# Redesigning a minibinder against a Nitrososphaerota metallopeptidase

The target was a metallopeptidase from Nitrososphaerota.

Target sequence: MAEEPDDRFKAIIVNMILDSQPEAALEALSRRYRVDTPRLGVGVFKRHSKGVRAVYAPDRKEILAAKREFLYDPFVILHEFYHHIRSVGGKHRGTEKNADRFAVEYIRAFNRVVALLGESNKHD

Starting binder sequence: MSMMKLLLKVLEEAAEMSPDEAKEYLEKVVKEYAEENPDDPEKVKELVKKLEKVYKLFFGEDFYIEVQ

A model of the two together, with the target as the first chain:
């Protein structure tokens, strides 16, 4: 990855997922990171433990959500997309801590943009 | 549609525009909003200022939209 996406890009991605467009968000993310767009689905997976909301299946390049509602959760989608980037890059899939940090950075960028757009113009 | 919902829609629609395309788009958004809200010039001014913030967010430079 040559450069970190700016707050504008990150906010657009988060907004797409919240606006029920997770496939479009994955396409935009994949263009930005120069990787194939992963498949997105709902399904049962072997390592389904208590609290696991989705997994990334590297063999199929697929993000599998445990429930349909998780398709529209920016944290869930972005966490699994991080594993996709790491897997496609020929590296280890990455740590859960770093996947969480990736997702949180996107959500924080969205929150900064919403705050900026919501500020009153009381300057001056 | 609330002003925040409009602004988020603008953010999404302008995402792949060039600076010149974005300027034209934002001027159109203001014009249409003003036509729909002829009795509330203060809300039009509020939208203009917020769209200027959107432009600066996108391109890192200032663009000032004239209100008619």
């Amino acid at each position: 990855m040559a450069e970190e996406p700016d707050d504008r890009f990150k906010a657009i991605i988060v907004n797409m997922i919240l606006d029920s467009q997770p496939e479009a968000a994955l396409e935009a993310l994949s263009r930005r990171y120069r990787v194939d767009t992963p498949r997105l689905g709902v399904g049962v997976f072997k390592r389904h433990s208590k609290g696991v909301r989705a997994v990334y299946a590297p063999d199929r390049k697929e993000i599998l959500a445990a429930k349909r509602e998780f398709l529209y959760d920016p944290f869930v989608i972005l966490h699994e997309f991080y594993h996709h980037i790491r897997s496609v890059g020929g590296k280890h899939r990455g740590t859960e801590k770093n996947a969480d940090r990736f997702a949180v950075e996107y959500i924080r960028a969205f929150n900064r943009v919403v705050a900026l757009l919501g500020e009153s113009n009381k300057h001056d | 549609m609330s002003m925040m919902k409009l602004l988020l829609k603008v953010l999404e629609e302008a995402a792949e525009m060039s600076p010149d395309e974005a300027k034209e788009y934002l001027e159109k958004v203001v014009k249409e909003y003003a036509e729909e809200n002829p009795d509330d010039p203060e809300k039009v001014k509020e939208l203009v200022k917020k769209l200027e913030k959107v432009y600066k967010l996108f391109f890192g430079e200032d663009f000032y939209i004239e209100v008619q």

All structures and substitution effects described here were computed predictions, not measurements.

## Design 1: A15S

Ala15, in the binder's first helix, only grazed target Arg8 and Ile12. Replacing it with serine made no appreciable difference to the prediction, and the starting design remained the incumbent. Ser15 brushed Ile12 alone, suggesting that a small side chain here contributed little, with or without a hydroxyl.

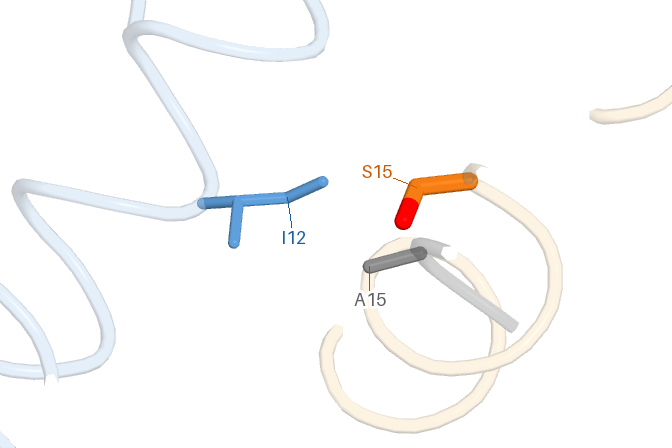
A15S beside target Ile12, with the old side chain in gray, the new one in orange and the target in blue. Here and below, any dashes link polar atoms that lie close in one sampled model; the text counts only contacts that most of the models share.

## Design 2: S2T

Threonine replaced Ser2, a binder loop residue with no consistent target contact. The calculation was indifferent, and the incumbent stayed. Thr2 also made no lasting contact. Backbone hydrogen bonds appeared from binder Leu8 to target Asn15 and from binder Phe58 to target Arg8, without evident benefit.

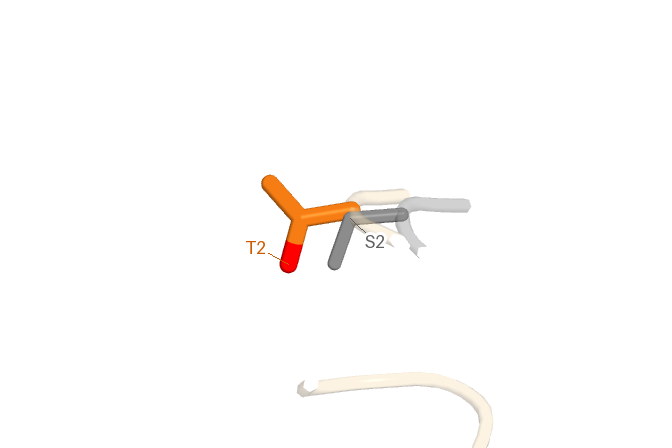
S2T, with no target residue near enough to be drawn.

## Design 3: L8Y

Binder Leu8, in the first helix, rested against target Asn15 and Phe110. Tyrosine in its place was disfavored by the calculation, so leucine was kept. The binder could no longer be placed reliably on the target, perhaps because the longer, rigid side chain did not fit the space leucine had filled.

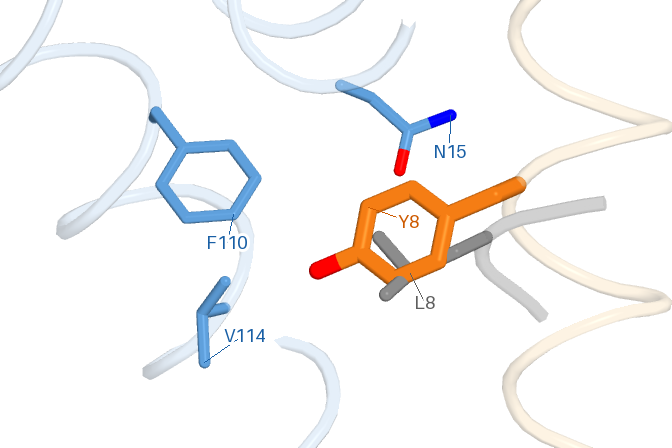
L8Y with target Asn15, Phe110 and Val114.

## Design 4: L7M and F58R

This design changed Leu7, in the first helix against target Leu117, and Phe58, in the third helix against target Arg8. It came out far behind in the prediction and was dropped. No trustworthy binding arrangement emerged. An arginine next to Arg8 might have caused charge repulsion, but its effect could not be separated from that of the methionine.

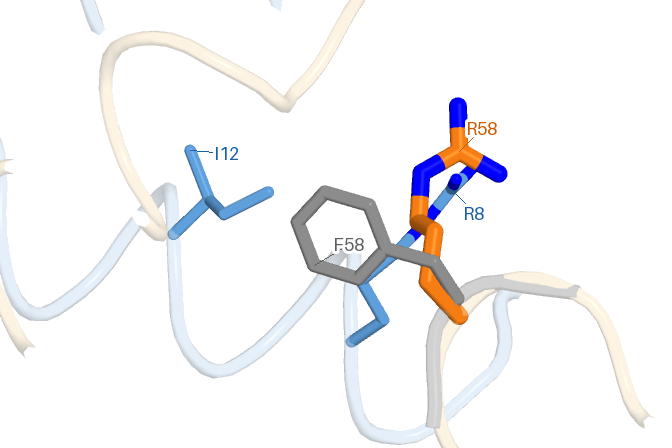
F58R near target Arg8 and Ile12, with the variant laid onto the earlier design's pose.

## Design 5: F58S

Binder Phe58, whose ring lay against target Arg8, was changed to serine. The calculation strongly favored this design, which became the incumbent.

Ser58 hardly reached Arg8, but binder Leu11 now leaned on that arginine, and binder Lys53 gained a hydrogen bond to the backbone of target Leu116. The bulky ring may have kept both helices from settling onto the target. A side chain can make a contact and still be in the way.

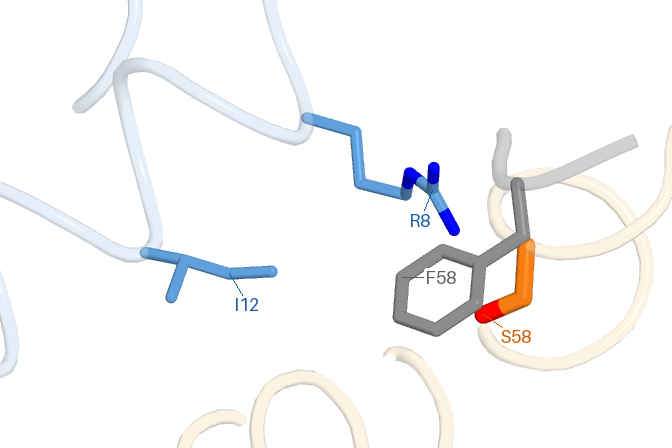
F58S with target Arg8 and Ile12.

## Design 6: K50I and K53I

Two third-helix lysines became isoleucines. Both had hydrogen-bonded to the target backbone, Lys50 at Leu117 and Glu119, and Lys53 at Leu116. The pair of substitutions was expected to hurt badly and was not kept.

The binder's position became uncertain. A target helix ends here, and such ends expose carbonyl oxygens that suit a positively charged hydrogen-bond donor. Isoleucine's side chain cannot serve that role, a plausible cause, although neither substitution was tested alone.

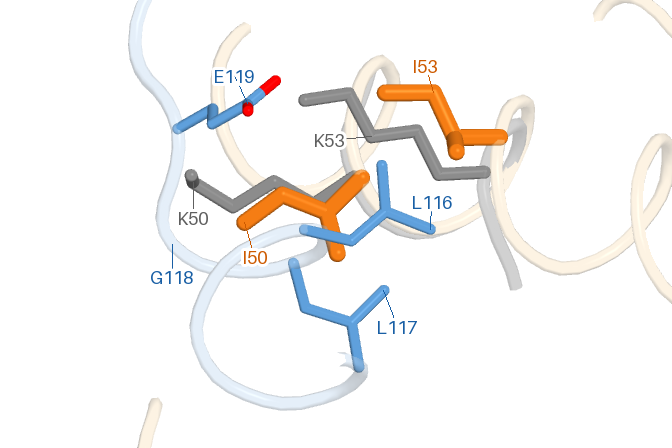
K50I and K53I, overlaid on the earlier design's pose, with target Leu116, Leu117, Gly118 and Glu119.

## Design 7: M4W and L11V

In the first helix, Met4 touched target Val114 and Leu117, while Leu11 touched target Arg8 and Ile12. With tryptophan and valine in their respective places, the design fell far behind the incumbent and was set aside. The model found no dependable fit. Tryptophan may have crowded its site, valine may have left a gap, or both.

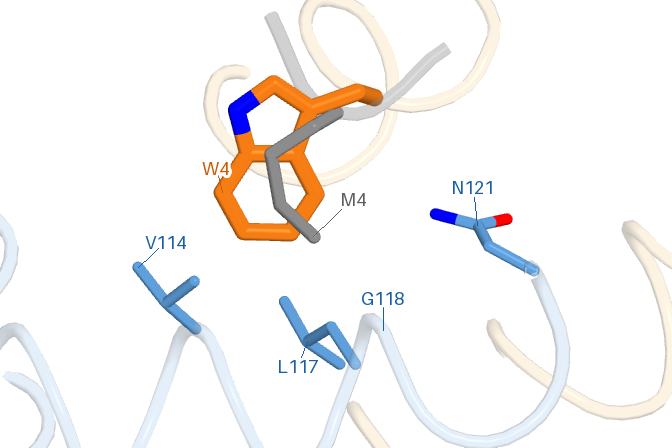
M4W among target Val114, Leu117, Gly118 and Asn121.

## Design 8: E12Q and K49F

Glutamine replaced Glu12, which lay in the first helix against target Ile12 and Met16, and phenylalanine replaced Lys49, which skimmed target Asn121 from the third. This design came out ahead in the prediction and became the incumbent, carrying F58S with it.

Gln12 kept the same neighbors, and Phe49 made fuller contact with Asn121. Binder Lys50 lost its hydrogen bond to the target Leu117 backbone but settled against Leu117 and Gly118, while binder Leu57 met target Arg8. Removing a charge beside two hydrophobic residues could have helped, as could the ring's broader surface, so the credit could not be assigned to either.

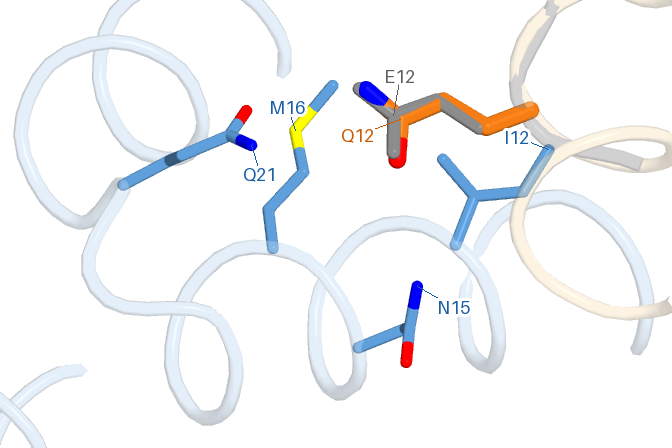
E12Q with target Ile12, Asn15, Met16 and Gln21.

## Design 9: L11Y

Binder Leu11, nestled against target Arg8 and Ile12, became tyrosine. The substitution was strongly disfavored, and the incumbent stood.

Tyr11 contacted target Arg8 and Val113 but no longer Ile12. In the third helix, Val54 lost target Leu117, and Leu57 lost Arg8 and Val113. The larger ring probably pushed that helix away, and a new salt bridge from binder Lys5 to target Asp19 did not compensate.

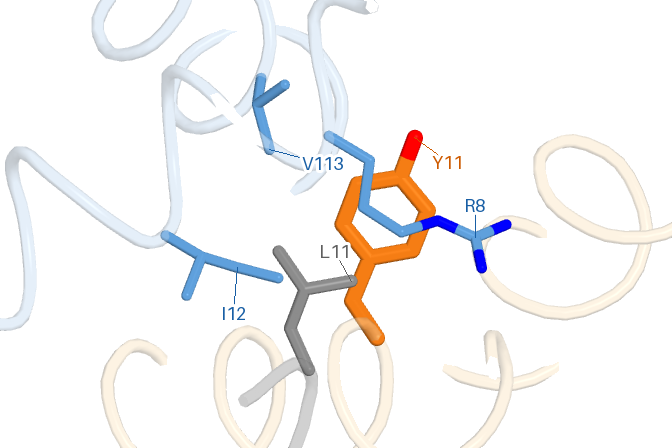
L11Y with target Arg8, Ile12 and Val113.

## Design 10: L11Q and K53F

Glutamine replaced binder Leu11 beside target Arg8 and Ile12. Phenylalanine replaced binder Lys53, which had a hydrogen bond to the target Leu116 backbone and a salt bridge with Glu119. The prediction put this design far behind, and it was discarded.

No reliable complex was modelled. Either change could have been responsible, since one put a polar group at a hydrophobic contact and the other removed a charged donor.

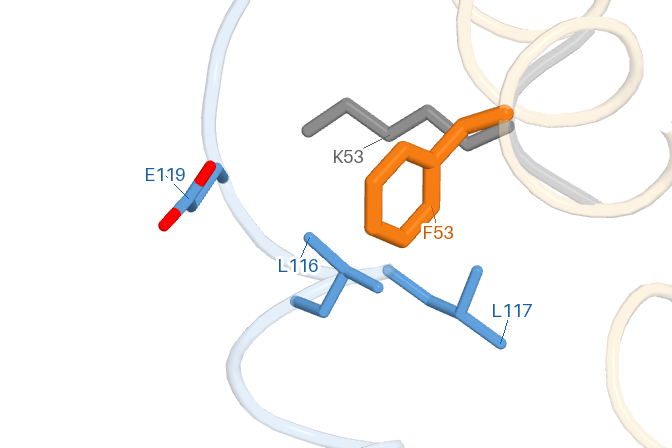
K53F near target Leu116, Leu117 and Glu119, superimposed on the earlier design's pose.

## Design 11: L11W and Q12W

Tryptophans replaced binder Leu11, which touched target Arg8 and Ile12, and binder Gln12, which touched Ile12 and Met16. Together they were expected to hurt severely, and neither was retained. The binder's placement was unresolved, possibly because two adjacent bulky rings prevented the first helix from lying close to the target.

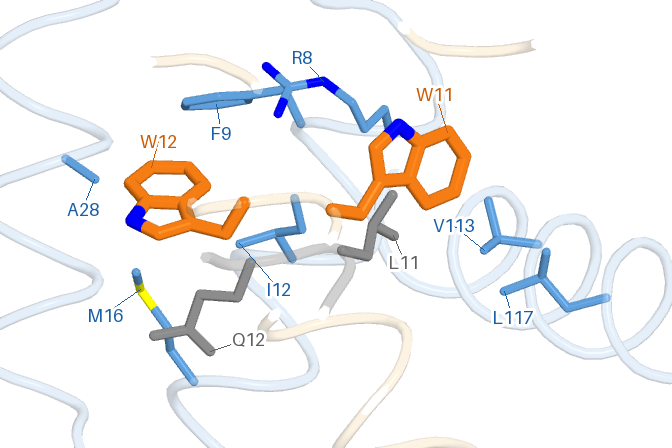
L11W and Q12W with target residues including Arg8, Ile12, Met16 and Val113.

## Design 12: S58E

Binder Ser58, in only glancing contact with target Arg8, became glutamate. The design came out about level with the incumbent, so serine stayed.

Glu58 formed a salt bridge with Arg8, while binder Leu57 traded target Arg8 and Val113 for Leu116. The charge pair may have merely offset the altered packing. Salt bridges exposed to water also often add little.

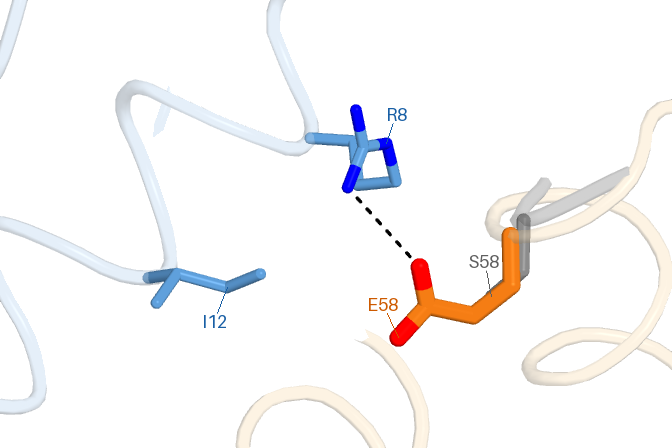
S58E with target Arg8 and Ile12.

## Design 13: M4L and L11M

Binder Met4, against target Val114 and Leu117, swapped identities with binder Leu11, against target Arg8 and Ile12. The calculation heavily disfavored the exchange, leaving the incumbent in place.

Leu4 kept Val114 but lost Leu117, and Met11 touched Arg8 and target Val113 but lost Ile12. Either loss might have mattered, which suggests that shape counted as well as hydrophobicity.

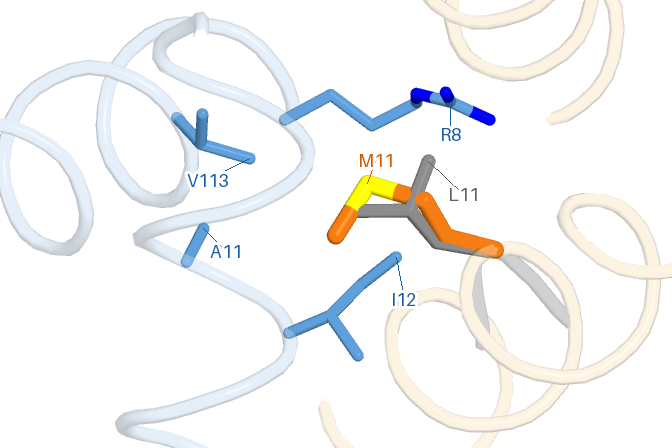
L11M with target Arg8, Ala11, Ile12 and Val113.

## Design 14: Q12W and K50Q

This design altered binder Gln12, next to target Ile12 and Met16, and binder Lys50, which lay along target Leu117 and Gly118. It trailed far behind in the prediction and was not adopted.

Trp12 kept both neighbors and added target Gln21. Gln50 touched Leu117 and hydrogen-bonded to the target backbone at Leu117 and Glu119, while binder Leu57 shifted from target Val113 to Leu116. These contacts did not explain so large a setback, though added bulk or lost charge may have played a part.

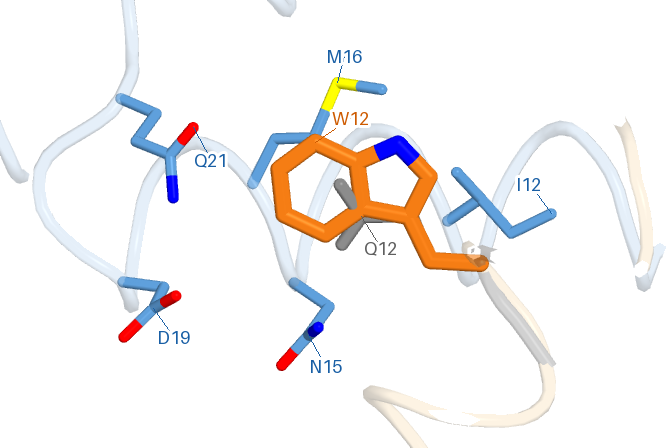
Q12W with target Ile12, Asn15, Met16, Asp19 and Gln21.

## Design 15: M4I and K53S

Isoleucine replaced binder Met4 against target Val114 and Leu117, and serine replaced binder Lys53, the partner of target Glu119 and the Leu116 backbone. The combination was expected to hurt, and the incumbent was retained.

Ile4 preserved both contacts, whereas Ser53 only brushed target Leu117 and Ser120. Losing lysine's hydrogen bond and salt bridge seemed the likelier cause, although a cost from isoleucine could not be excluded.

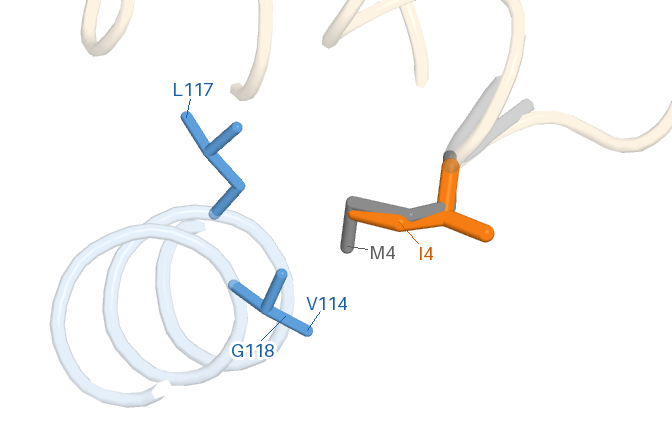
M4I with target Val114, Leu117 and Gly118.

## Design 16: L57Y

Leu57, in the third helix against target Arg8 and Val113, became tyrosine. This design came out behind, so leucine remained.

Tyr57 kept both partners, reached target Leu116 and hydrogen-bonded to the Arg8 backbone, but binder Lys50 lost contact with target Leu117. Accommodating the ring may have shifted the helix, outweighing the local gains.

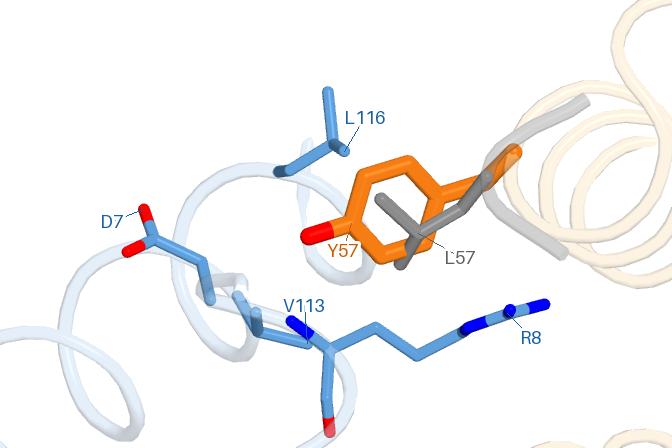
L57Y with target Asp7, Arg8, Val113 and Leu116.

## The final design and what the target wants

The best overall was design 8, carrying E12Q, K49F and F58S. It came out far ahead of the starting binder, with a confidently predicted interface.

Final binder sequence: MSMMKLLLKVLQEAAEMSPDEAKEYLEKVVKEYAEENPDDPEKVKELVFKLEKVYKLSFGEDFYIEVQ

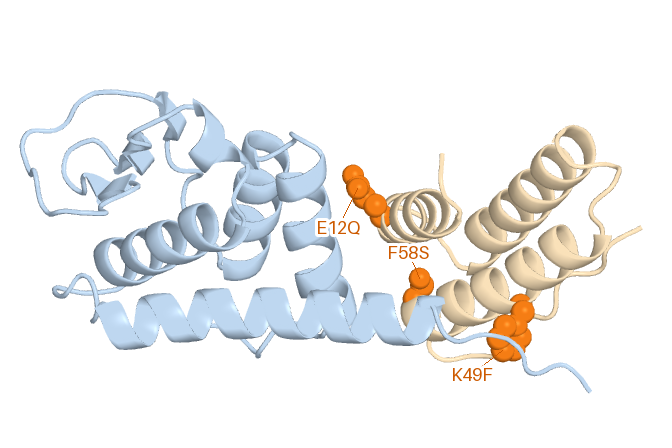
The final complex, with the target in pale blue, the binder in pale orange and side chains that differ from the start as orange spheres.

The predictions favor a binder that engages this target with two helices. On the first, they favor nonaromatic hydrophobic side chains: Met4 against target Val114 and Leu117, Leu7 against Leu117, Leu8 against Asn15, Phe110 and Val114, and Leu11 against Arg8 and Ile12. Neutral Gln12, beside target Ile12 and Met16, was favored jointly with the third helix's aromatic Phe49, beside target Asn121.

Further along the third helix, they favor keeping Lys50 and Lys53 near the end of the target's helix, where Lys53 can reach both the Leu116 backbone and Glu119. Binder Val54 and Leu57 supply aliphatic contacts, the former with target Leu117 and the latter with Arg8 and Val113. At binder position 58, serine was strongly preferred to phenylalanine, and glutamate did about as well as serine.

The calculations argue against tyrosine at binder positions 8, 11 and 57. Every design that replaced Leu11, introduced tryptophan or removed Lys50 or Lys53 also fell behind, though most of that evidence came from paired substitutions. Extra contacts alone were a poor guide, and the largest predicted gain came from making one side chain smaller.